# Substitutions in an antibody Fv against a Cerasibacillus DUF2624 protein

The target is a DUF2624 domain-containing protein from Cerasibacillus: MSEFLMELIKRRIKLITTEEILSYSKQYGFSISRPEAVAIMNYLKTTPIEALQSKKSLISNLEKLTTVATAKKAEKLLNQLIKTYGLDYLFKD

The starting Fv, with its heavy chain (HC) and light chain (LC) each numbered sequentially, is: VH: EVQLVQSGPELKKPGASVKVSCKASGYNITPEPINWVRQAPGQGLEWMGWIFAWVDYTTYADDFKGRFVFSLDTSVSTAYLQISSLKAEDTAVYYCERLPVDSNWGQGTLVTVSS VL: DIQVTQSPSSLSASVGDRVTITCITSTDGNYDINWYQQKPGKVPKLLISGTSDLQPGVPSRFSGSGSGTDFTLTISSLQPEDVATYYCLQIYGLRLTFGQGTKVEIK

Folding the sequences together gives this model.
């Protein structure tokens, strides 16, 4: 069950678009630029999934690609989503 | 303003099917699961499962594996619950819920199964 | 086999009383609990998420605490408008489980 969901997530991440990232950022209250969205898209598409299973690595890289303020907000949202849907098992840390 | 608006009440006979709709407005439903919750008359809340369009994934609580089917049409921002082979014990209010950022509940859909 | 047990099943208290509702889970772990309020004839309303995070617009007399398998919703001073059934919701893996509910009434 959880292995099946992980496979679906892996496939979907590799299909993510800049427009999706911009749309989701607006919905969750982020102010990110189009160049930042392109950088995030490229990071997600080129990073092995095992590295994406590190919350610390995700947030650290998001900070490098955007700002400290954006990364802190994203960390709070990520933790909220993990708790709300019981998604801890998707992450190694 | 986020809203979840459900279809109206249904009166059905045993053995029939019903399809409850839950139309979302004010947000994009694709990146978030939609929960389904049942409440039989005078009873508590029961989580039925959720559907997550972003990855085309659906999960059901054990008691709801079988006759209950969730679906979602993102083009009209609408989630659906279909119940087949209706039984009297399916009589309940069925709710859809958005949970991750702000909790939003549909107004509920009463399904009554009576001979 | 996840079970979530609320205690008590019902209670009757006076305005101004401190009310405590307990939610015990069958699974040991660092999981969070949401608390919902359902007034008679109304849709459920989320009060507390993440065990202790009070939702916007919820009166400060409501609070949540707990860890492991033992979680608590507290109403510091019960008001007439708090007459409702309260539900805890445990999130464990991909599964969500409601407690059976606690009906709160005024004497």
């Amino acid at each position: 069950m959880s292995e099946f969901l992980m496979e679906l997530i892996k496939r979907r991440i590799k299909l993510i678009t800049t427009e999706e990232i911009l749309s989701y950022s607006k919905q969750y209250g982020f102010s990110i630029s189009r160049p930042e969205a392109v950088a995030i898209m490229n990071y997600l598409k080129t990073t092995p999934i095992e590295a994406l299973q590190s919350k610390k690595s995700l947030i650290s890289n998001l900070e490098k690609l955007t700002t400290v303020a954006t990364a802190k907000k994203a960390e709070k949202l990520l933790n909220q989503l993990i708790k709300t849907y019981g998604l801890d098992y998707l992450f190694k840390d | 303003e986020v809203q979840l608006v459900q279809s109206g009440p249904e009166l059905k006979k045993p053995g029939a099917s019903v399809k409850v709709s839950c139309k979302a407005s004010g947000y994009n439903i694709t990146p978030e699961p939609i929960n389904w919750v049942r409440q039989a008359p005078g009873q508590g809340l029961e989580w039925m499962g959720w559907i997550f369009a972003w990855v085309d994934y659906t999960t059901y609580a054990d008691d709801f594996k079988g006759r209950f089917v969730f679906s979602l049409d993102t083009s009209v921002s609408t989630a659906y619950l279909q119940i087949s082979s209706l039984k009297a014990e399916d009589t309940a209010v069925y709710y859809c819920e958005r949970l991750p950022v702000d909790s939003n509940w549909g107004q509920g859909t009463l399904v009554t199964v009576s001979s | 086999d996840i079970q979530v047990t609320q205690s008590p099943s019902s209670l009757s208290a006076s305005v101004g009383d401190r009310v405590t509702i307990t939610c015990i889970t069958s699974t040991d772990g660092n999981y969070d609990i949401n608390w919902y309020q359902q007034k008679p004839g109304k849709v459920p309303k989320l009060l507390i998420s993440g065990t202790s995070d009070l939702q916007p617009g919820v009166p400060s007399r409501f609070s949540g605490s707990g860890s492991g398998t033992d979680f608590t919703l507290t109403i510091s001073s019960l008001q007439p408008e708090d007459v409702a059934t309260y539900y805890c919701l445990q999130i464990y893996g991909l599964r969500l489980t409601f407690g059976q509910g606690t009906k709160v009434e005024i004497k």

Every structure and outcome here comes from computer prediction, not from laboratory measurement.

## Step 1: HC Leu99 to Met

HC Leu99, in CDR-H3, only grazes target Tyr85. What does a more flexible methionine do there?

The prediction is essentially unchanged, and the starting design remains the running best. Methionine rests more fully against target Tyr85, but that extra contact brings no evident advantage.

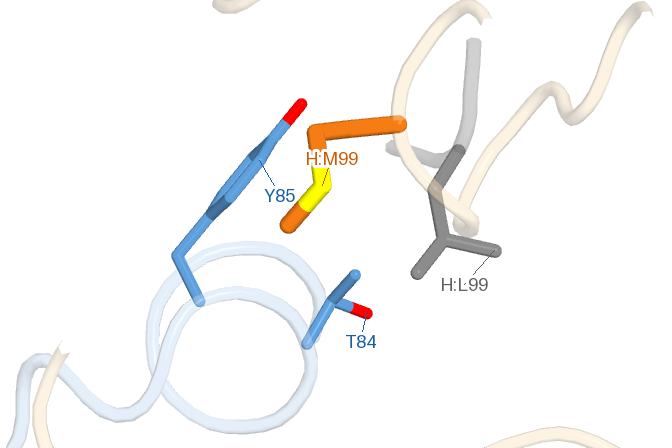
HC Leu99 to Met, with the old side chain in gray, the new one in orange, and target Thr84 and Tyr85 in blue. These views use one predicted model apiece and draw its polar contacts as dashes; a bond that most other predictions lack is treated as absent in the text.

## Step 2: LC Leu94 to Gly

In CDR-L3, LC Leu94 lies against target Leu5 and Tyr89. What happens when its side chain is removed?

The substitution is computed to be favorable and is carried forward. Glycine forms a backbone-to-backbone hydrogen bond with target Tyr85, and HC Trp54 gains a hydrogen bond to target Glu20. The smaller, more flexible residue probably lets the loop bring its main chain closer to the target.

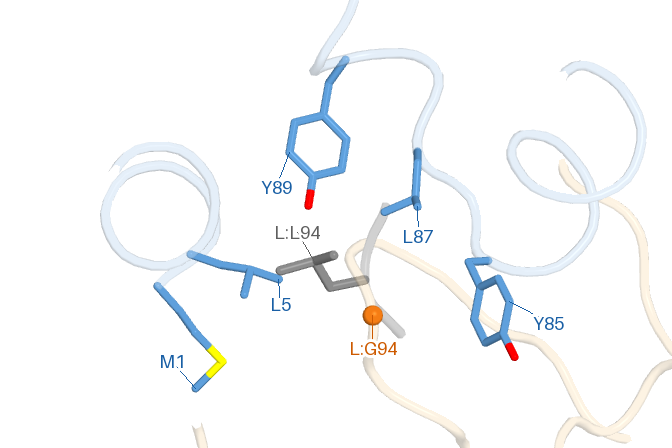
LC Leu94 to Gly, with target Leu5, Tyr85 and Tyr89.

## Step 3: HC Leu99 to Val

In the new running best, HC Leu99 sits against target Tyr85. How does the shorter valine compare?

The two come out level in the prediction, so leucine stays. Valine contacts target Thr84 and makes a backbone hydrogen bond to target Tyr85, while LC Gly94 adds a main-chain bond with target Gly86. This position seems to accept several medium-sized nonpolar side chains.

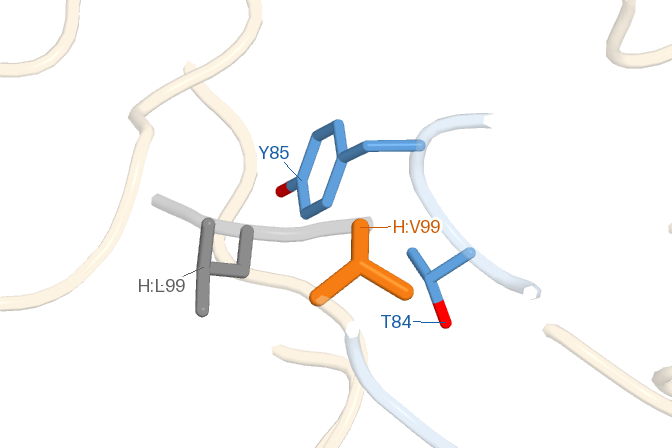
HC Leu99 to Val, beside target Thr84 and Tyr85.

## Step 4: HC Tyr57 to Phe

HC Tyr57, in CDR-H2, covers target Met1, Phe4, Leu5 and Leu8. Does its hydroxyl matter?

Removing it is computed to be neutral, and tyrosine is kept. Phenylalanine touches the same residues, and HC Pro100 picks up contact with target Gln80. The ring appears to do the work on this hydrophobic patch.

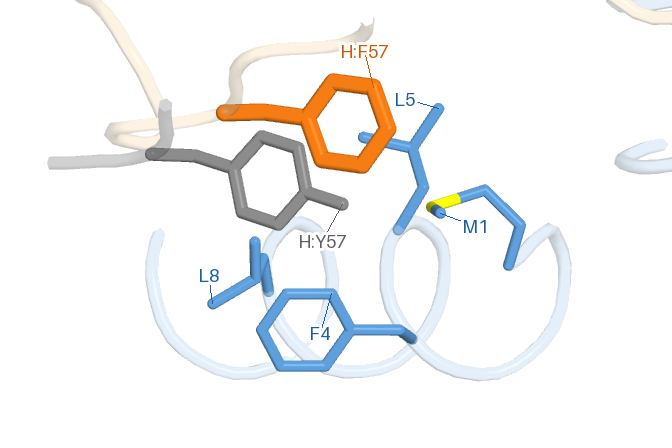
HC Tyr57 to Phe, with target Met1, Phe4, Leu5 and Leu8.

## Step 5: HC Arg98 to Thr

HC Arg98, in CDR-H3, makes only glancing contact with target Gln27. What is the effect of a short, uncharged threonine?

This variant comes out behind in the prediction and is dropped. Threonine has no consistent contact with the target, and HC Tyr57 loses touch with target Leu5. Arginine may help position the loops, since its own contact is too slight to explain the result.

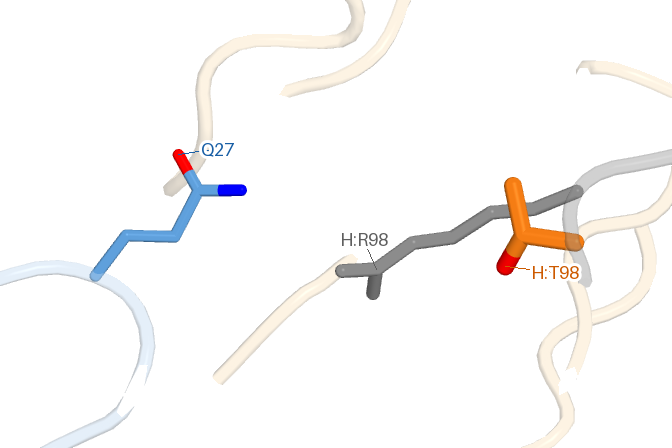
HC Arg98 to Thr, with target Gln27.

## Step 6: HC Val55 to Pro

HC Val55, in CDR-H2, nestles among target Leu8, Ile9 and Arg12. How does proline fare in its place?

Proline is computed to be strongly unfavorable, so valine stays. The new residue touches target Leu5 instead, and neighboring HC Trp54 loses its hydrogen bonds to target Arg12 and Glu20 and its packing against target Tyr24. New contacts from HC Glu32 to target Gln27 and from HC Phe52 to target Tyr85 do not compensate. Proline's constrained backbone probably reshapes the loop.

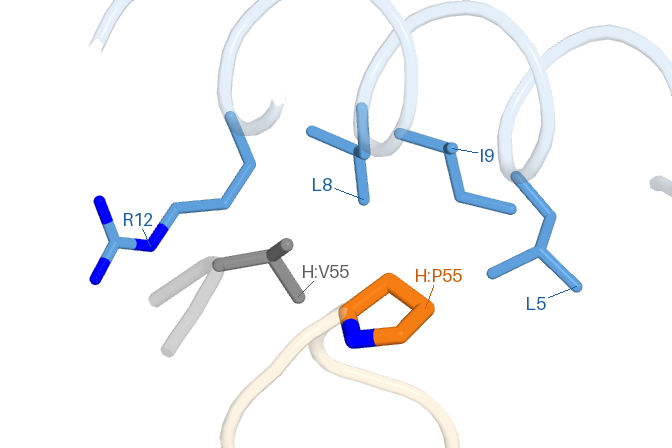
HC Val55 to Pro, with target Leu5, Leu8, Ile9 and Arg12.

## Step 7: LC Asp32 to Gly

LC Asp32, in CDR-L1, leans on target Lys83 and forms a salt bridge with it. What follows from switching to glycine?

The prediction hardly moves, and aspartate remains. Glycine makes no lasting contact, but LC Tyr31 now meets target Gly86 and Asp88, and LC Gly50 makes a backbone hydrogen bond to target Lys83. These may offset the lost salt bridge, or the bridge may contribute little.

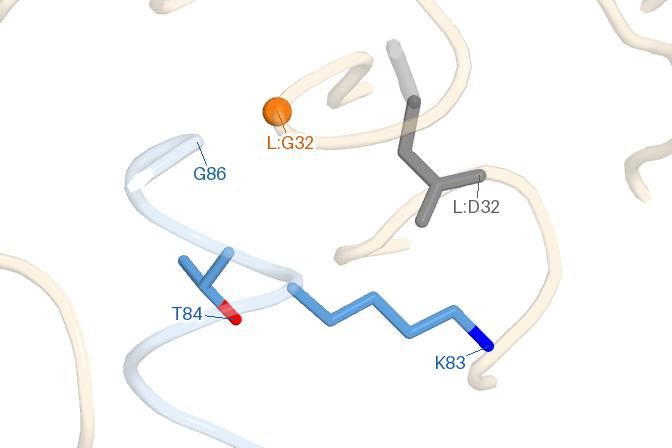
LC Asp32 to Gly, with target Lys83, Thr84 and Gly86.

## Step 8: HC Trp54 to Glu

HC Trp54, in CDR-H2, rests against target Arg12, Ile13 and Tyr24. It also hydrogen bonds to target Glu20 and Tyr24, with a backbone bond to Arg12. How does glutamate compare?

It comes out far behind in the prediction and is not kept. The complex can no longer be modelled reliably, so new contacts are unknown. Glutamate could in principle pair with target Arg12, but it lacks the broad indole surface and may be repelled by target Glu20.

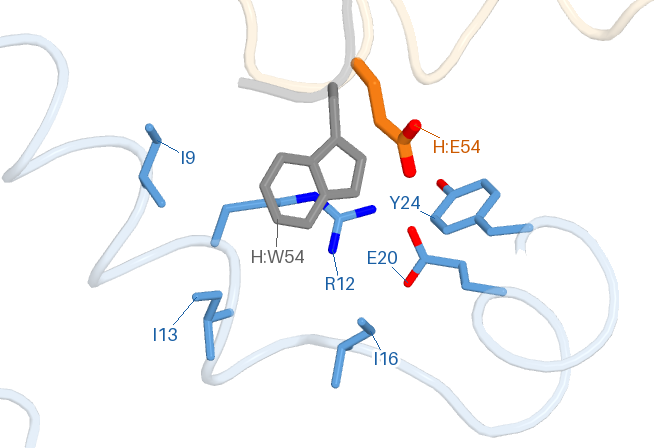
HC Trp54 to Glu, laid onto the earlier design's pose, with target Arg12, Ile13, Glu20 and Tyr24.

## Step 9: HC Tyr57 to Leu

HC Tyr57 still spans target Met1, Phe4, Leu5 and Leu8. What does leucine, hydrophobic but ringless, do here?

The substitution is computed to be unfavorable, and the running best stands. Leucine reaches only target Phe4 and Leu8, and LC Ile91 loses contact with target Thr84. Given that phenylalanine is tolerated, the patch seems to need the breadth of an aromatic ring.

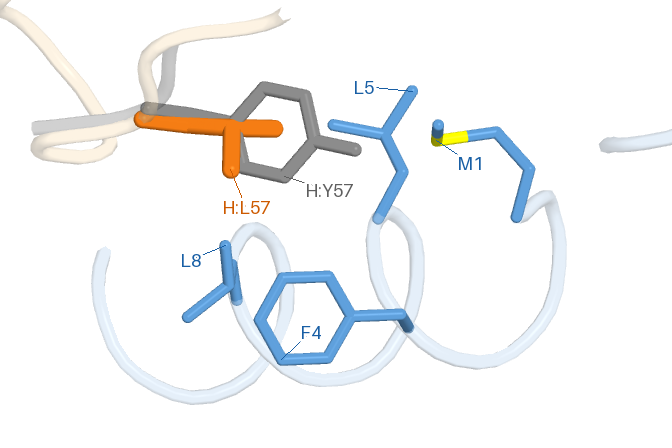
HC Tyr57 to Leu, with target Met1, Phe4, Leu5 and Leu8.

## Step 10: HC Trp50 to Ile

HC Trp50, in CDR-H2, just brushes target Leu5. What happens with the smaller isoleucine?

The result is computed to be highly unfavorable, with no dependable placement on the target, so tryptophan stays. Its light contact does not account for this. The large ring may support the surrounding loops or the junction between HC and LC.

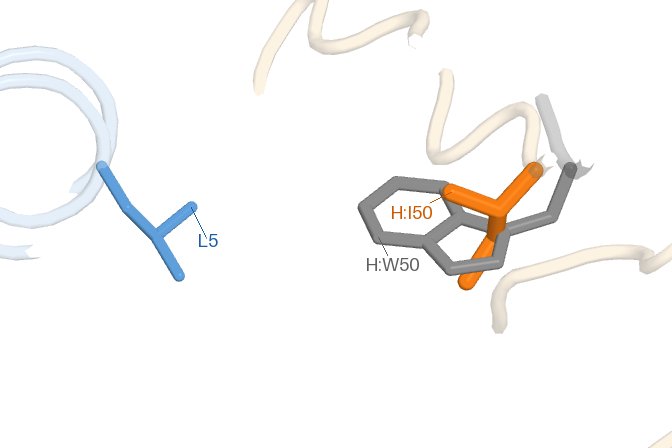
HC Trp50 to Ile, with target Leu5.

## Step 11: HC Glu32 to Gly

In CDR-H1, HC Glu32 lies against target Tyr28 and hydrogen bonds to it. How does the design fare with glycine?

It comes out far behind in the prediction, its binding arrangement uncertain, and is set aside. Glycine can supply neither side-chain interaction and may also loosen the loop.

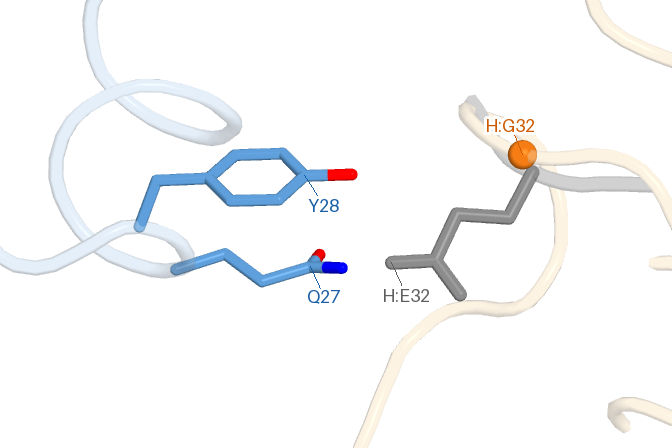
HC Glu32 to Gly, with target Gln27 and Tyr28.

## Step 12: HC Pro31 to Trp

HC Pro31, also in CDR-H1, sits against target Tyr24 and Tyr28. What does a large aromatic residue do beside these rings?

Tryptophan is computed to be very unfavorable, and proline is retained. No trustworthy model of the complex emerges. The indole may be too bulky for the space, and the loop may depend on proline's rigidity.

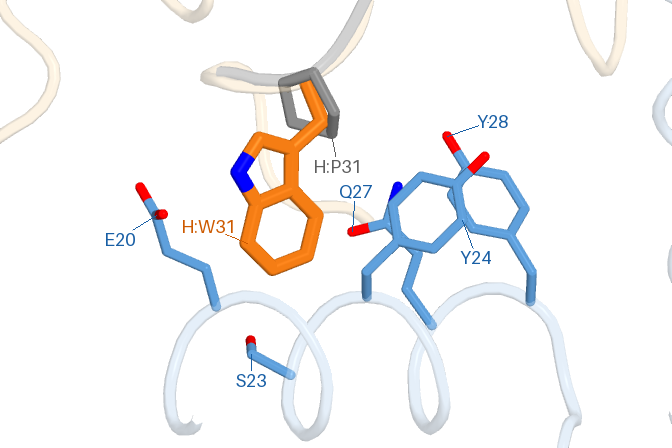
HC Pro31 to Trp, with target Tyr24, Gln27 and Tyr28.

## Step 13: HC Val55 to Glu

HC Val55 touches nonpolar Leu8 and Ile9 and positively charged Arg12 on the target. How is a negative charge received there?

Glutamate comes out far behind in the prediction and is discarded, with the Fv's position left unresolved. Burying a charge against the hydrophobic face of the helix probably costs more than pairing with target Arg12 could return.

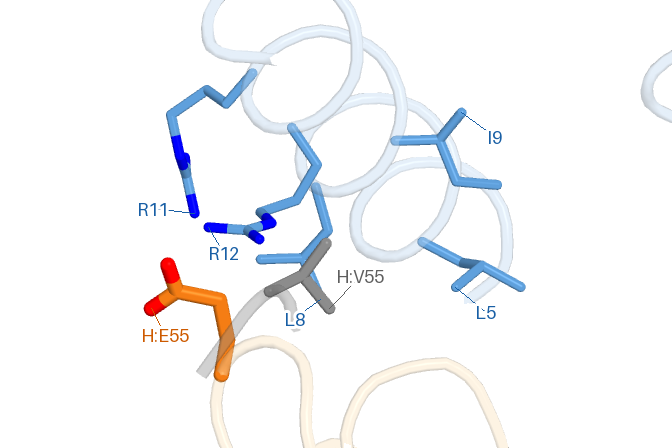
HC Val55 to Glu, with target Leu5, Leu8, Ile9 and Arg12.

## Step 14: LC Gly93 to Lys

LC Gly93, in CDR-L3, lightly touches target Tyr85 and Gly86. What comes of adding a long lysine side chain?

This variant comes out ahead in the prediction and becomes the running best. Lysine lies against target Tyr89, and its backbone hydrogen bonds with that of target Gly86. HC Pro100 also gains contact with target Gln80. No salt bridge appears, so the benefit may come from lysine's hydrocarbon stretch and the main-chain pairing.

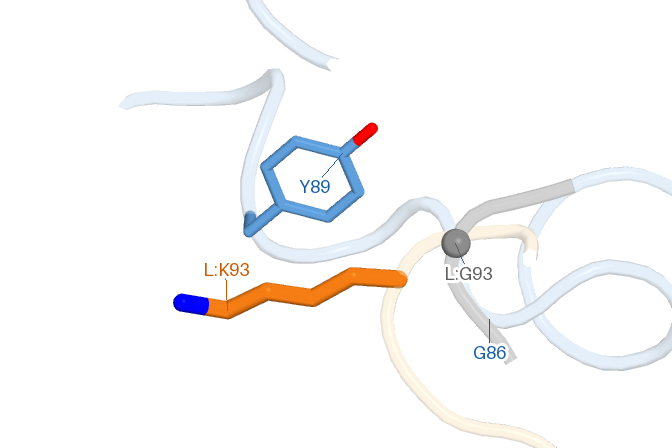
LC Gly93 to Lys, with target Gly86 and Tyr89.

## Step 15: HC Trp54 to Glu

With LC Lys93 in place, HC Trp54 meets target Arg12 through packing and a backbone hydrogen bond, and also bonds to target Glu20. How does glutamate fare in this setting?

It is again computed to be strongly unfavorable, giving no reliable complex, and tryptophan stays. The likely causes are the same: a missing ring, and an acid where target Glu20 had a hydrogen-bond donor.

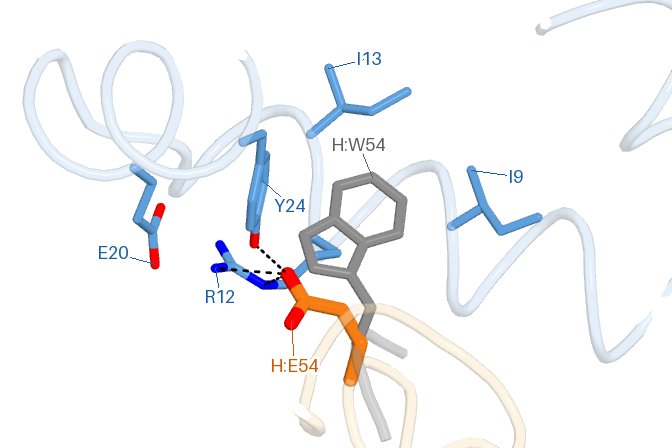
HC Trp54 to Glu, with target Ile9, Arg12, Ile13, Glu20 and Tyr24.

## Step 16: HC Pro100 to Gly

HC Pro100, in CDR-H3, contacts target Gln80, Leu81, Thr84 and Tyr85, with a backbone hydrogen bond to Gln80. What happens when glycine replaces its ring?

The substitution is computed to be favorable and joins the running best. Glycine only skims target Gln80, Leu81 and Thr84, but HC Val101 now settles against target Leu81, and HC Trp54 regains its hydrogen bond to target Tyr24. A salt bridge between LC Asp53 and target Lys83 is lost. A freer backbone plausibly lets the neighboring valine fit better.

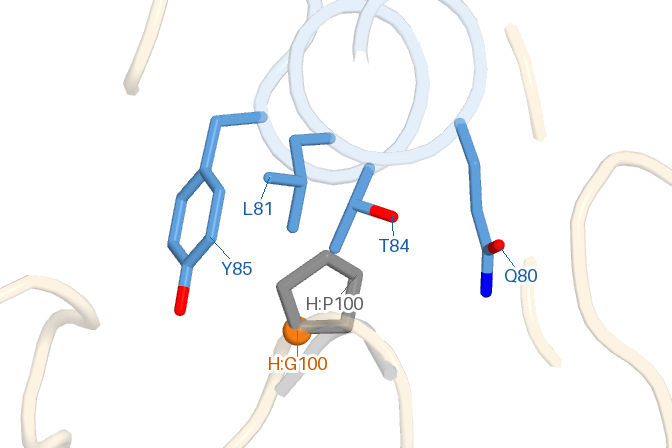
HC Pro100 to Gly, with target Gln80, Leu81, Thr84 and Tyr85.

## Step 17: HC Asn35 to Asp

HC Asn35, in CDR-H1, hydrogen bonds to target Tyr85. What does aspartate, similar in shape but charged, do there?

It comes out far behind in the prediction, so asparagine is kept. Aspartate scarcely reaches target Tyr85, and the contacts just gained by HC Trp54 and HC Val101 disappear, although the salt bridge from LC Asp53 to target Lys83 returns. The site probably suits a neutral amide because a charge is costly to bury.

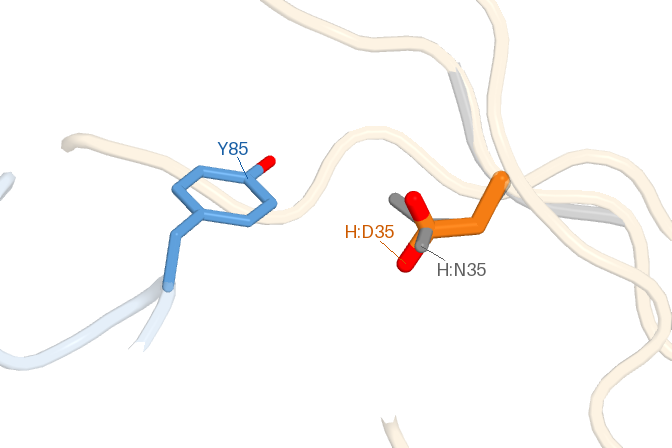
HC Asn35 to Asp, with target Tyr85.

## Step 18: LC Asp32 to Asn

LC Asp32 still rests against target Lys83 and forms a salt bridge with it. What is the effect of neutralizing it?

The variant comes out about even in the prediction, and aspartate stays. Asparagine keeps contact with target Lys83 and hydrogen bonds to its backbone. Together with the glycine result, this suggests that the charge is dispensable.

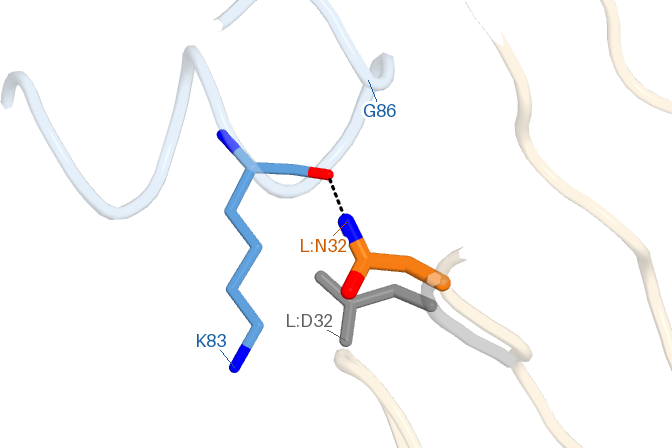
LC Asp32 to Asn, with target Lys83 and Gly86.

## The resulting design

The overall best carries LC Leu94 to Gly, LC Gly93 to Lys and HC Pro100 to Gly. It comes out far ahead of the start in the prediction, and its interface is modelled with confidence.

Its sequence is: VH: EVQLVQSGPELKKPGASVKVSCKASGYNITPEPINWVRQAPGQGLEWMGWIFAWVDYTTYADDFKGRFVFSLDTSVSTAYLQISSLKAEDTAVYYCERLGVDSNWGQGTLVTVSS VL: DIQVTQSPSSLSASVGDRVTITCITSTDGNYDINWYQQKPGKVPKLLISGTSDLQPGVPSRFSGSGSGTDFTLTISSLQPEDVATYYCLQIYKGRLTFGQGTKVEIK

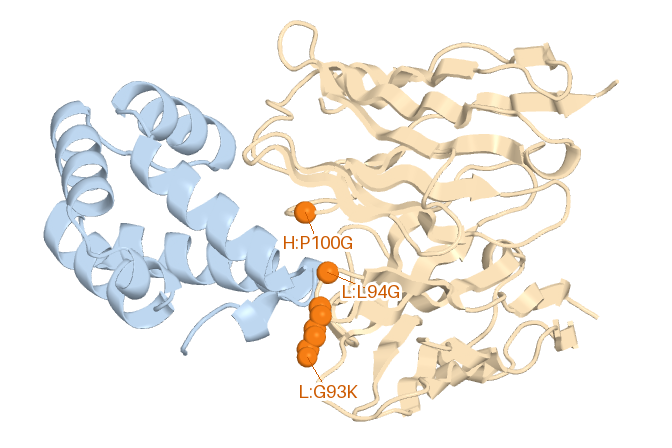
The whole final complex, with the target in pale blue, the binder in pale orange and the side chains that differ from the start as orange spheres.

## What does this target want from a binder?

Along the target's N-terminal helices, the predictions favor tryptophan at HC 54 beside target Arg12, Glu20 and Tyr24, a compact nonpolar valine at HC 55, and an aromatic ring at HC 57 over target Phe4, Leu5 and Leu8. They also favor keeping HC Pro31 and HC Glu32 against target Tyr28.

Around target Tyr85, they favor neutral asparagine at HC 35 and loops able to fit closely: glycine at LC 94 and HC 100, and lysine at LC 93 reaching target Tyr89. HC Trp50 and HC Arg98 are worth retaining even when their direct contacts look slight. There is more freedom at HC 99, which accepts leucine, methionine or valine, and at LC 32, which accepts aspartate, asparagine or glycine.

The predictions disfavor negative charge at HC 35, 54 or 55, proline at HC 55, a bulky tryptophan at HC 31, and the smaller replacements tried at HC 32, 50 and 98, as well as loss of the ring at HC 57.